# A nanobody against a SleB domain cell wall hydrolase

The surface this nanobody covered was made of helices and adjoining loops, where hydrophobic side chains lay among charged and polar ones. It belonged to a cell wall hydrolase SleB domain-containing protein from Alphaproteobacteria. All structures and outcomes described here were predicted by a model, and none was measured.

Target sequence: MRVAKSKLQTAACIAAMALILTGCSMSGRHSELECMERAMYFESNRSSRDGMIAVGSVVMNRVNSNQFPDSVCGVVGQKGQFAKGILSSKMSSSALPRVQEAARAVLRGERHPLAGGAQFFHQAGYRFPYDNMHYVLVAGGNAFYEKRKSYLVTQPVPPQATEGITGR

Starting nanobody: QVQLVESGGGLVQAGDSLRLSCAASGRTGIILLMGWFRQAPGKERERVASIYVRISETDYADSVKGRFTISRDNAKRTLYLQMNTLKPEDTAVYYCAARTLSGTEYWGQGTQVTVSS

Numbering runs sequentially along each chain, without an antibody scheme. At the start, the binder's CDR1 lay along target residues Val63 to Asn66 and reached Arg108 and Gly109. CDR2 met the target's Glu32, Leu33, Met60, Arg104, Leu107 and Arg108, while CDR3 rested on its Met60 and Asn64. Each trial made one or more replacements in the parent, the best design up to that point, and was compared with it.

Trial 1. For Leu33Ile in CDR1 with Tyr52Phe in CDR2, the predicted effect on binding was favorable. Binder position 33 made no lasting contact with either side chain. Phe52 lay against the target's Arg108 as tyrosine had, so that contact did not need the hydroxyl, while binder Ile55 lost its own contact with Arg108. Nothing here explained the gain, and both replacements were carried forward.

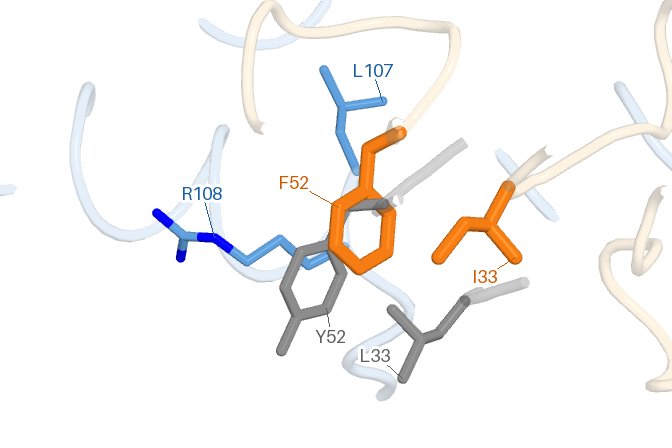
Tyr52Phe and Leu33Ile near target Leu107 and Arg108, with old side chains gray, new ones orange and target residues blue. Only one of the repeated predictions is pictured each time, with dashes for its possible hydrogen bonds; the text follows the consensus of the predictions, so the two can differ.

Trial 2. Glu57Ile in CDR2 with Leu101Asn in CDR3 worsened predicted binding. Glu57 had formed salt bridges with the target's Arg104 and Arg108, whereas isoleucine could only lean on Arg108. Asn101 left the target's Met60 and Asn64 to hydrogen-bond with the Gly109 backbone. Binder Arg77 gained a salt bridge to target Asp70, but this apparently did not repay the lost charge pairing and hydrophobic packing. The parent was kept.

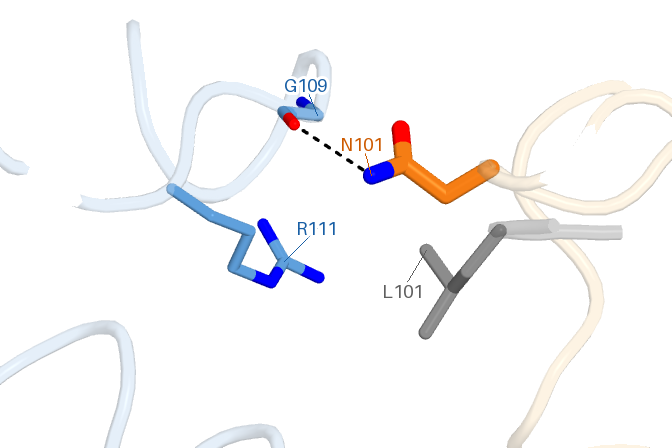
Leu101Asn near target Gly109 and Arg111, with the old binder laid onto the new pose.

Trial 3. The computed outcome for Arg27Tyr, Ile30Phe and Phe52Glu was a large loss. The variant could not be placed reliably, so only the old contacts offered clues. Arg27 had hydrogen-bonded to the backbone of target Val63 and Ser65, Ile30 had grazed Val63 and Asn64, and Phe52 had covered Arg108. Any of the three changes could have been responsible.

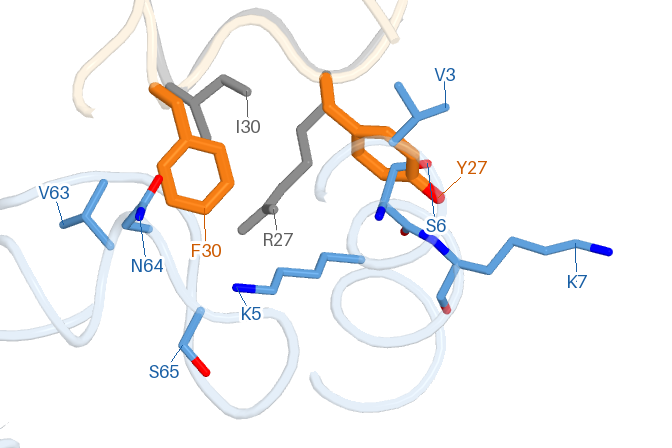
Arg27Tyr and Ile30Phe laid onto the earlier design's pose, near target Val63 to Ser65, Val3 and Lys5 to Lys7.

Trial 4. With Ile30Glu and Phe52Asp, interaction with the target was predicted to be strongly disfavored. Again no dependable pose emerged. An acid might seem a natural partner for the target's Arg108, but arginine also offers a flat face and a hydrocarbon stem, which a ring can cover and aspartate cannot. The new charge at binder position 30 may also have contributed.

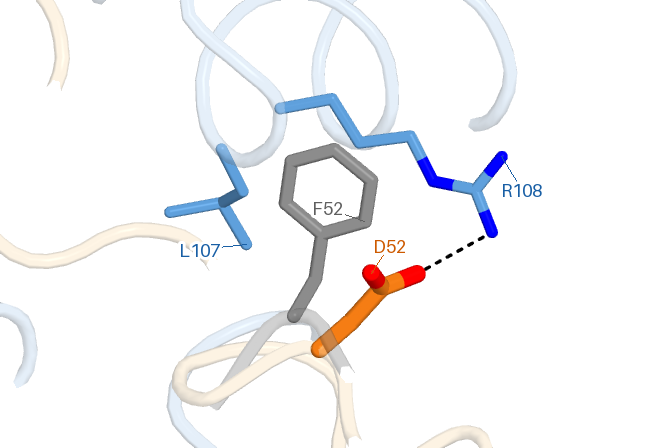
Phe52Asp beside target Leu107 and Arg108.

Trial 5. The binder carrying Leu32Phe and Phe52Pro showed a loss of predicted affinity. In CDR1, Phe32 met the same target residues as leucine, Arg108 and Gly109. Pro52 no longer held Arg108, and binder Arg27 lost its hydrogen bond to the target's Val63 backbone. Losing the ring at 52 was a plausible cause, though the pair could not be separated.

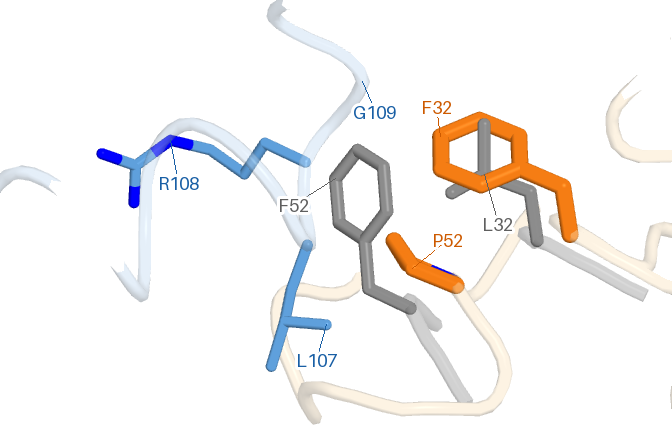
Leu32Phe and Phe52Pro near target Leu107, Arg108 and Gly109.

Trial 6. The binder bearing Leu32Gln was predicted to hold the target better than the parent. Where leucine had rested on the target's Arg108 and Gly109, glutamine hydrogen-bonded to the Arg108 backbone, and binder Ile55 regained its contact with that arginine. Backbone carbonyls near a helix end are often free to accept a hydrogen bond, which may have suited the amide. This variant became the parent.

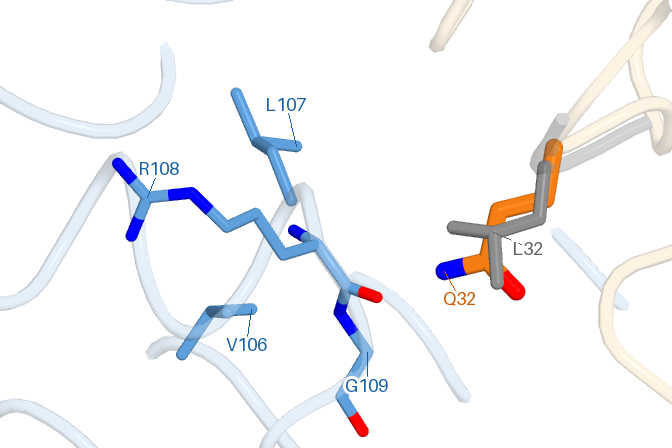
Leu32Gln beside target Val106, Leu107, Arg108 and Gly109.

Trial 7. For Gly29Ser, Gln32Leu and Leu101Ile, the predicted effect on binding was favorable. Ser29 in CDR1 settled against the target's Asp70, which glycine had only brushed. Ile101 covered target Met60, Val63 and Asn64, as leucine had. The restored Leu32 gave up the hydrogen bond and made only glancing contacts, and Ile55 again left Arg108. Because position 32 had simply reverted, the advance presumably came from Ser29, Ile101 or both. All three were carried forward.

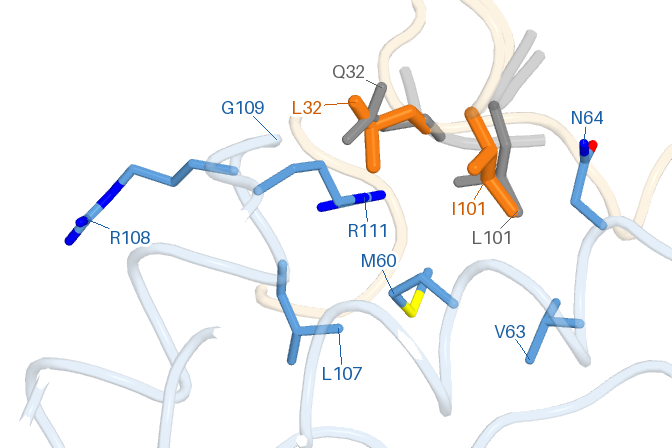
Leu101Ile and Gln32Leu near target Met60, Val63, Asn64, Leu107 to Gly109 and Arg111.

Trial 8. Ile101Val sharply worsened predicted binding. Valine is only one carbon smaller, yet it lost the target's Met60, Val63 and Asn64 and merely skimmed Gly109 and Arg111. Binder Leu32 moved against Gly109. This single replacement suggested that the patch needed the reach of isoleucine or leucine, and that hydrophobicity alone was not enough.

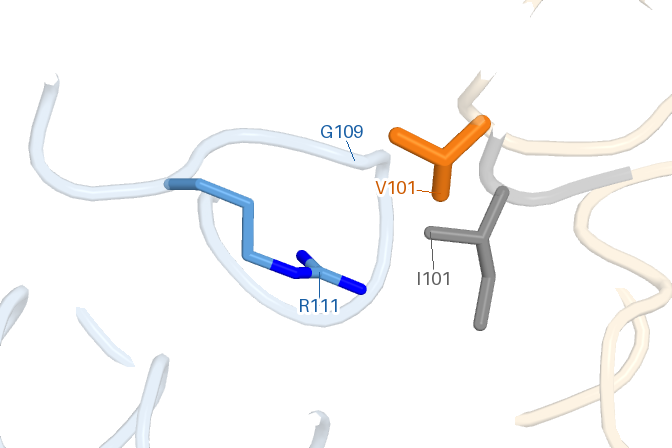
Ile101Val near target Gly109 and Arg111, with the old binder laid onto the new pose.

Trial 9. The computed outcome for Leu32Arg with Ile55Met was a large loss. Arg32 hydrogen-bonded to the target's Arg108 backbone, as glutamine once had, and touched Gly109, but it brought positive charge close to Arg108 and Arg111. In CDR2, Met55 kept target Leu107 and exchanged Leu33 for Arg104 and Arg108. Charge repulsion or the lost hydrophobic contact may have outweighed the new interactions.

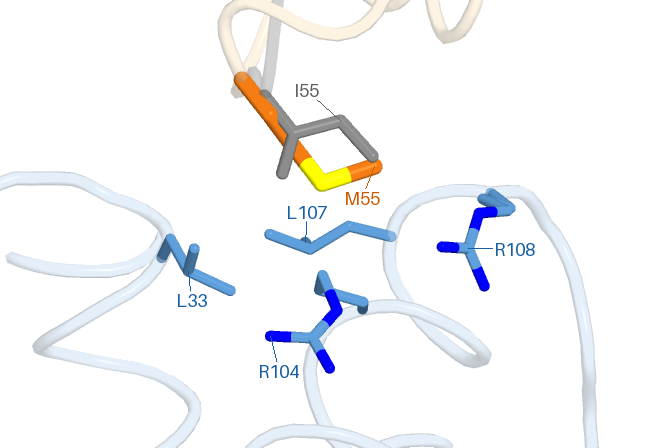
Ile55Met among target Leu33, Arg104, Leu107 and Arg108.

Trial 10. With Ser29Tyr and Ile55Leu, interaction with the target was predicted to be disfavored. Tyr29 added target Asn64 to the Asp70 contact, and Leu55 added Arg104 to Leu33 and Leu107. Elsewhere, however, binder Arg27 lost its hydrogen bond to the Asn64 backbone, and Ile101 slid from Met60 and Val63 toward Gly109. The local additions seemed to come at the expense of the wider fit.

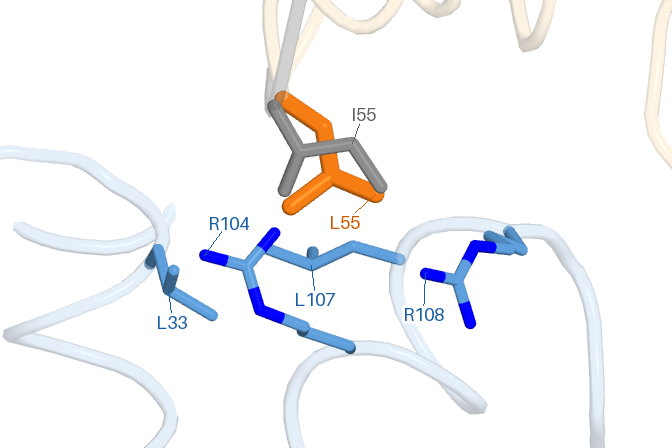
Ile55Leu among target Leu33, Arg104, Leu107 and Arg108.

Trial 11. The binder carrying Arg27Asn, Ser29Asp and Arg54Ile showed a steep loss of predicted affinity. Its placement was too uncertain to read contacts. In the parent, Arg54 in CDR2 had formed a salt bridge with the target's Glu32 and lain against Leu107, and isoleucine could supply no such charge. The variant also shortened the hydrogen-bonding side chain at 27 and put an acid where Ser29 had met target Asp70, leaving three possible causes.

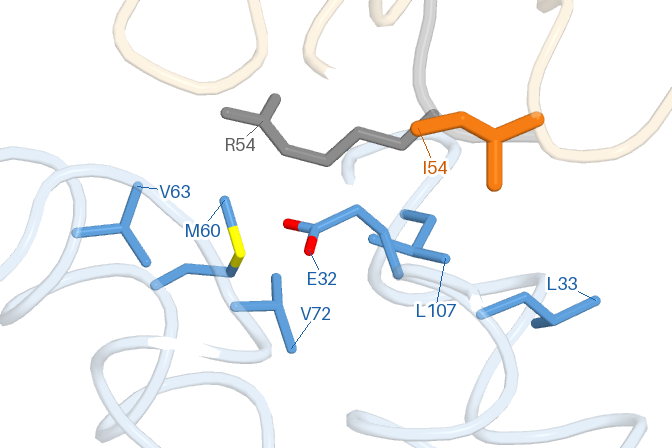
Arg54Ile near target Glu32, Leu33, Met60, Val63, Val72 and Leu107.

Trial 12. The binder bearing Leu32Phe alone was predicted to hold the target far less well than the parent. The ring pressed on target Arg108 and Gly109, where leucine had made only light contact, while binder Ile101 lost Val63 and picked up Arg111. Extra bulk here probably shifted the neighboring CDR3. The result also meant that Phe32 might have shared the blame in trial 5.

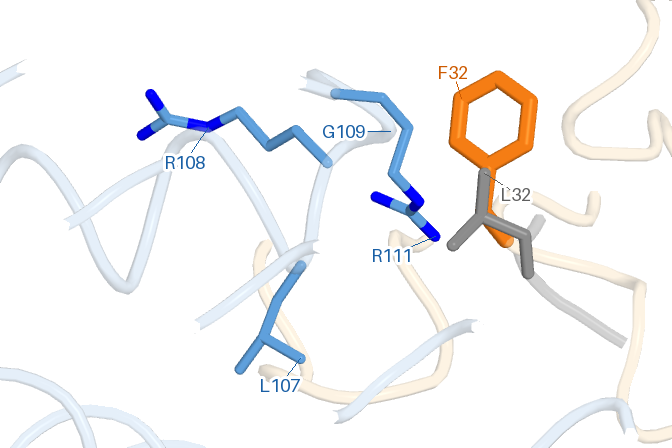
Leu32Phe beside target Leu107, Arg108, Gly109 and Arg111.

Trial 13. For Arg27Pro, Phe52Tyr and Ile101Ala, the predicted effect on binding was strongly unfavorable. Pro27 lost the hydrogen bond to the target's Asn64 backbone, and binder Ser29 left Asp70. Tyr52 still covered Arg108. Ala101, like valine before it, abandoned Met60, Val63 and Asn64, which fitted a need for length there, although its share of the loss was unknown.

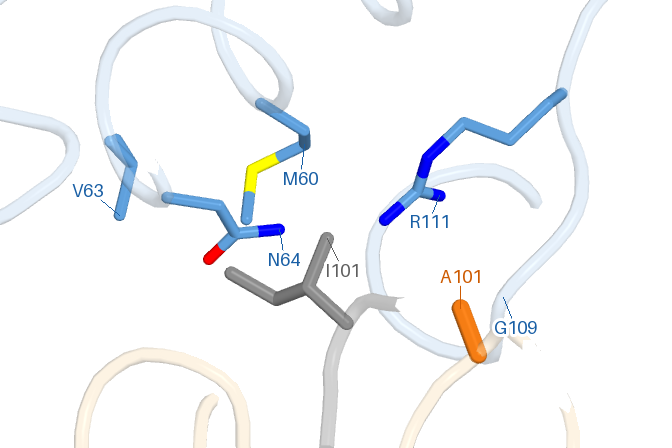
Ile101Ala near target Met60, Val63, Asn64, Gly109 and Arg111.

Trial 14. Ser102Glu in CDR3 greatly worsened predicted binding. Serine had only brushed the target's Asn64, and glutamate found no stable partner. The changes appeared elsewhere: binder Ile101 moved from Met60 and Val63 to Gly109, and Ser29 lost Asp70. A larger, charged neighbor may have unseated Ile101, so even a position with little contact could matter.

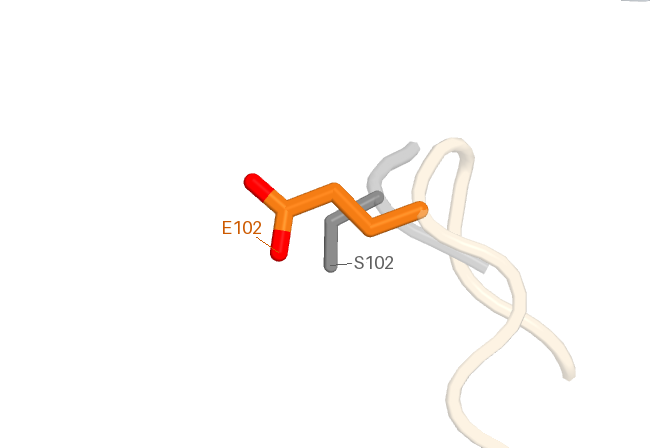
Ser102Glu with the old binder laid onto the new pose and no target residue close enough to be drawn.

Trial 15. The computed outcome for Arg27Glu with Ser29Tyr was a large loss. Glutamate could not donate the hydrogen bond that arginine had made to the target's Asn64 backbone. Tyr29 again lay on Asn64 and Asp70, and binder Arg54 gained a hydrogen bond to the Asp70 backbone, but Ile101 lost Met60, Val63 and Asn64. Both Tyr29 variants displaced Ile101, which cast suspicion on the large ring without isolating it.

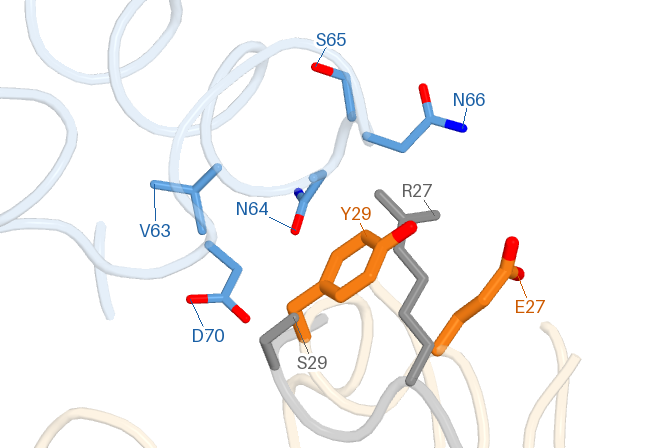
Ser29Tyr and Arg27Glu near target Val63 to Asn66 and Asp70.

Trial 16. With Arg27Ser and Arg54Ser, interaction with the target was predicted to be strongly disfavored. Ser27 lost the bond to the target's Asn64 backbone, while Ser54 scarcely reached Glu32 and Leu107 and formed no salt bridge. No other contacts changed, which suggested that one or both arginines contributed directly through their length and polar tips.

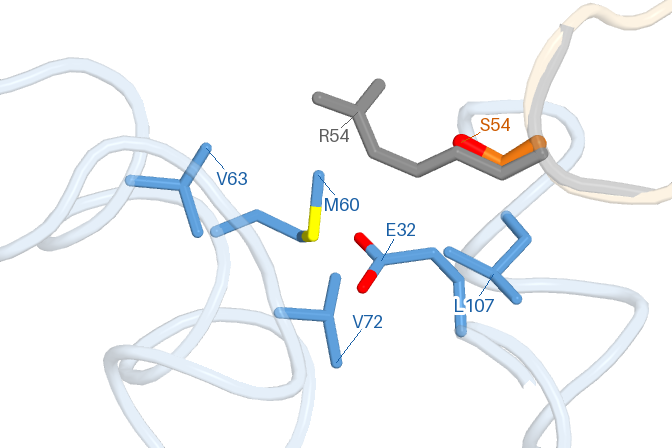
Arg54Ser near target Glu32, Met60, Val63, Val72 and Leu107.

Trial 17. The binder carrying Ile30Phe, Phe52Ile and Arg54Val showed a large loss of predicted affinity. No trustworthy complex was obtained. The replacements added bulk where Ile30 had grazed the target's Val63 and Asn64, removed the ring from Arg108 and took away Glu32's charged partner. Hydrophobic side chains apparently could not stand in for that combination, and the parent was kept.

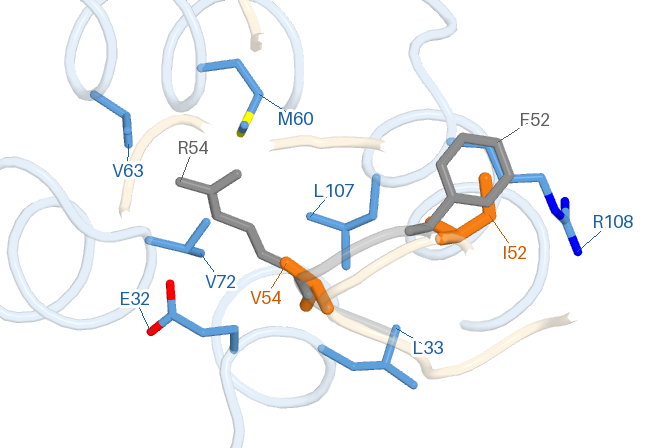
Arg54Val and Phe52Ile near target Glu32, Leu33, Met60, Leu107 and Arg108.

The best design overall was the one from trial 7, which differed from the start by Gly29Ser, Leu33Ile, Tyr52Phe and Leu101Ile. It was predicted to bind far better than the starting nanobody, and its interface was modelled with confidence.

Final nanobody: QVQLVESGGGLVQAGDSLRLSCAASGRTSIILIMGWFRQAPGKERERVASIFVRISETDYADSVKGRFTISRDNAKRTLYLQMNTLKPEDTAVYYCAARTISGTEYWGQGTQVTVSS

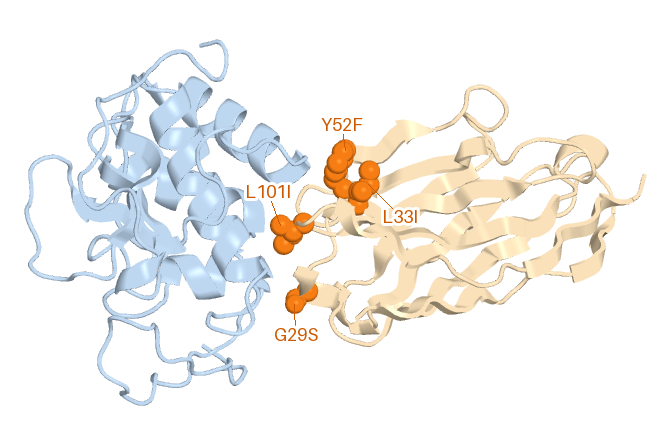
The whole final complex, with the target pale blue, the binder pale orange and side chains that differ from the start as orange spheres.

Against this target, the predictions favored a hydrophobic side chain with enough reach at binder position 101, such as isoleucine, to cover target Met60, Val63 and Asn64. In CDR2 they favored an aromatic ring at 52 on the target's Arg108, Ile55 on its Leu33 and Leu107, Arg54 paired with its Glu32, and Glu57 paired with its Arg104 and Arg108. In CDR1 they favored Arg27 bonding to the target backbone around Asn64, a small serine at 29 against Asp70, and leucine or glutamine at 32. Many of these preferences rested on trials with several replacements. The clearest things to avoid, each tested alone, were shortening 101 to valine, putting phenylalanine at 32 and putting glutamate at 102. More broadly, added contacts did not improve predicted binding when position 101 slipped from its patch.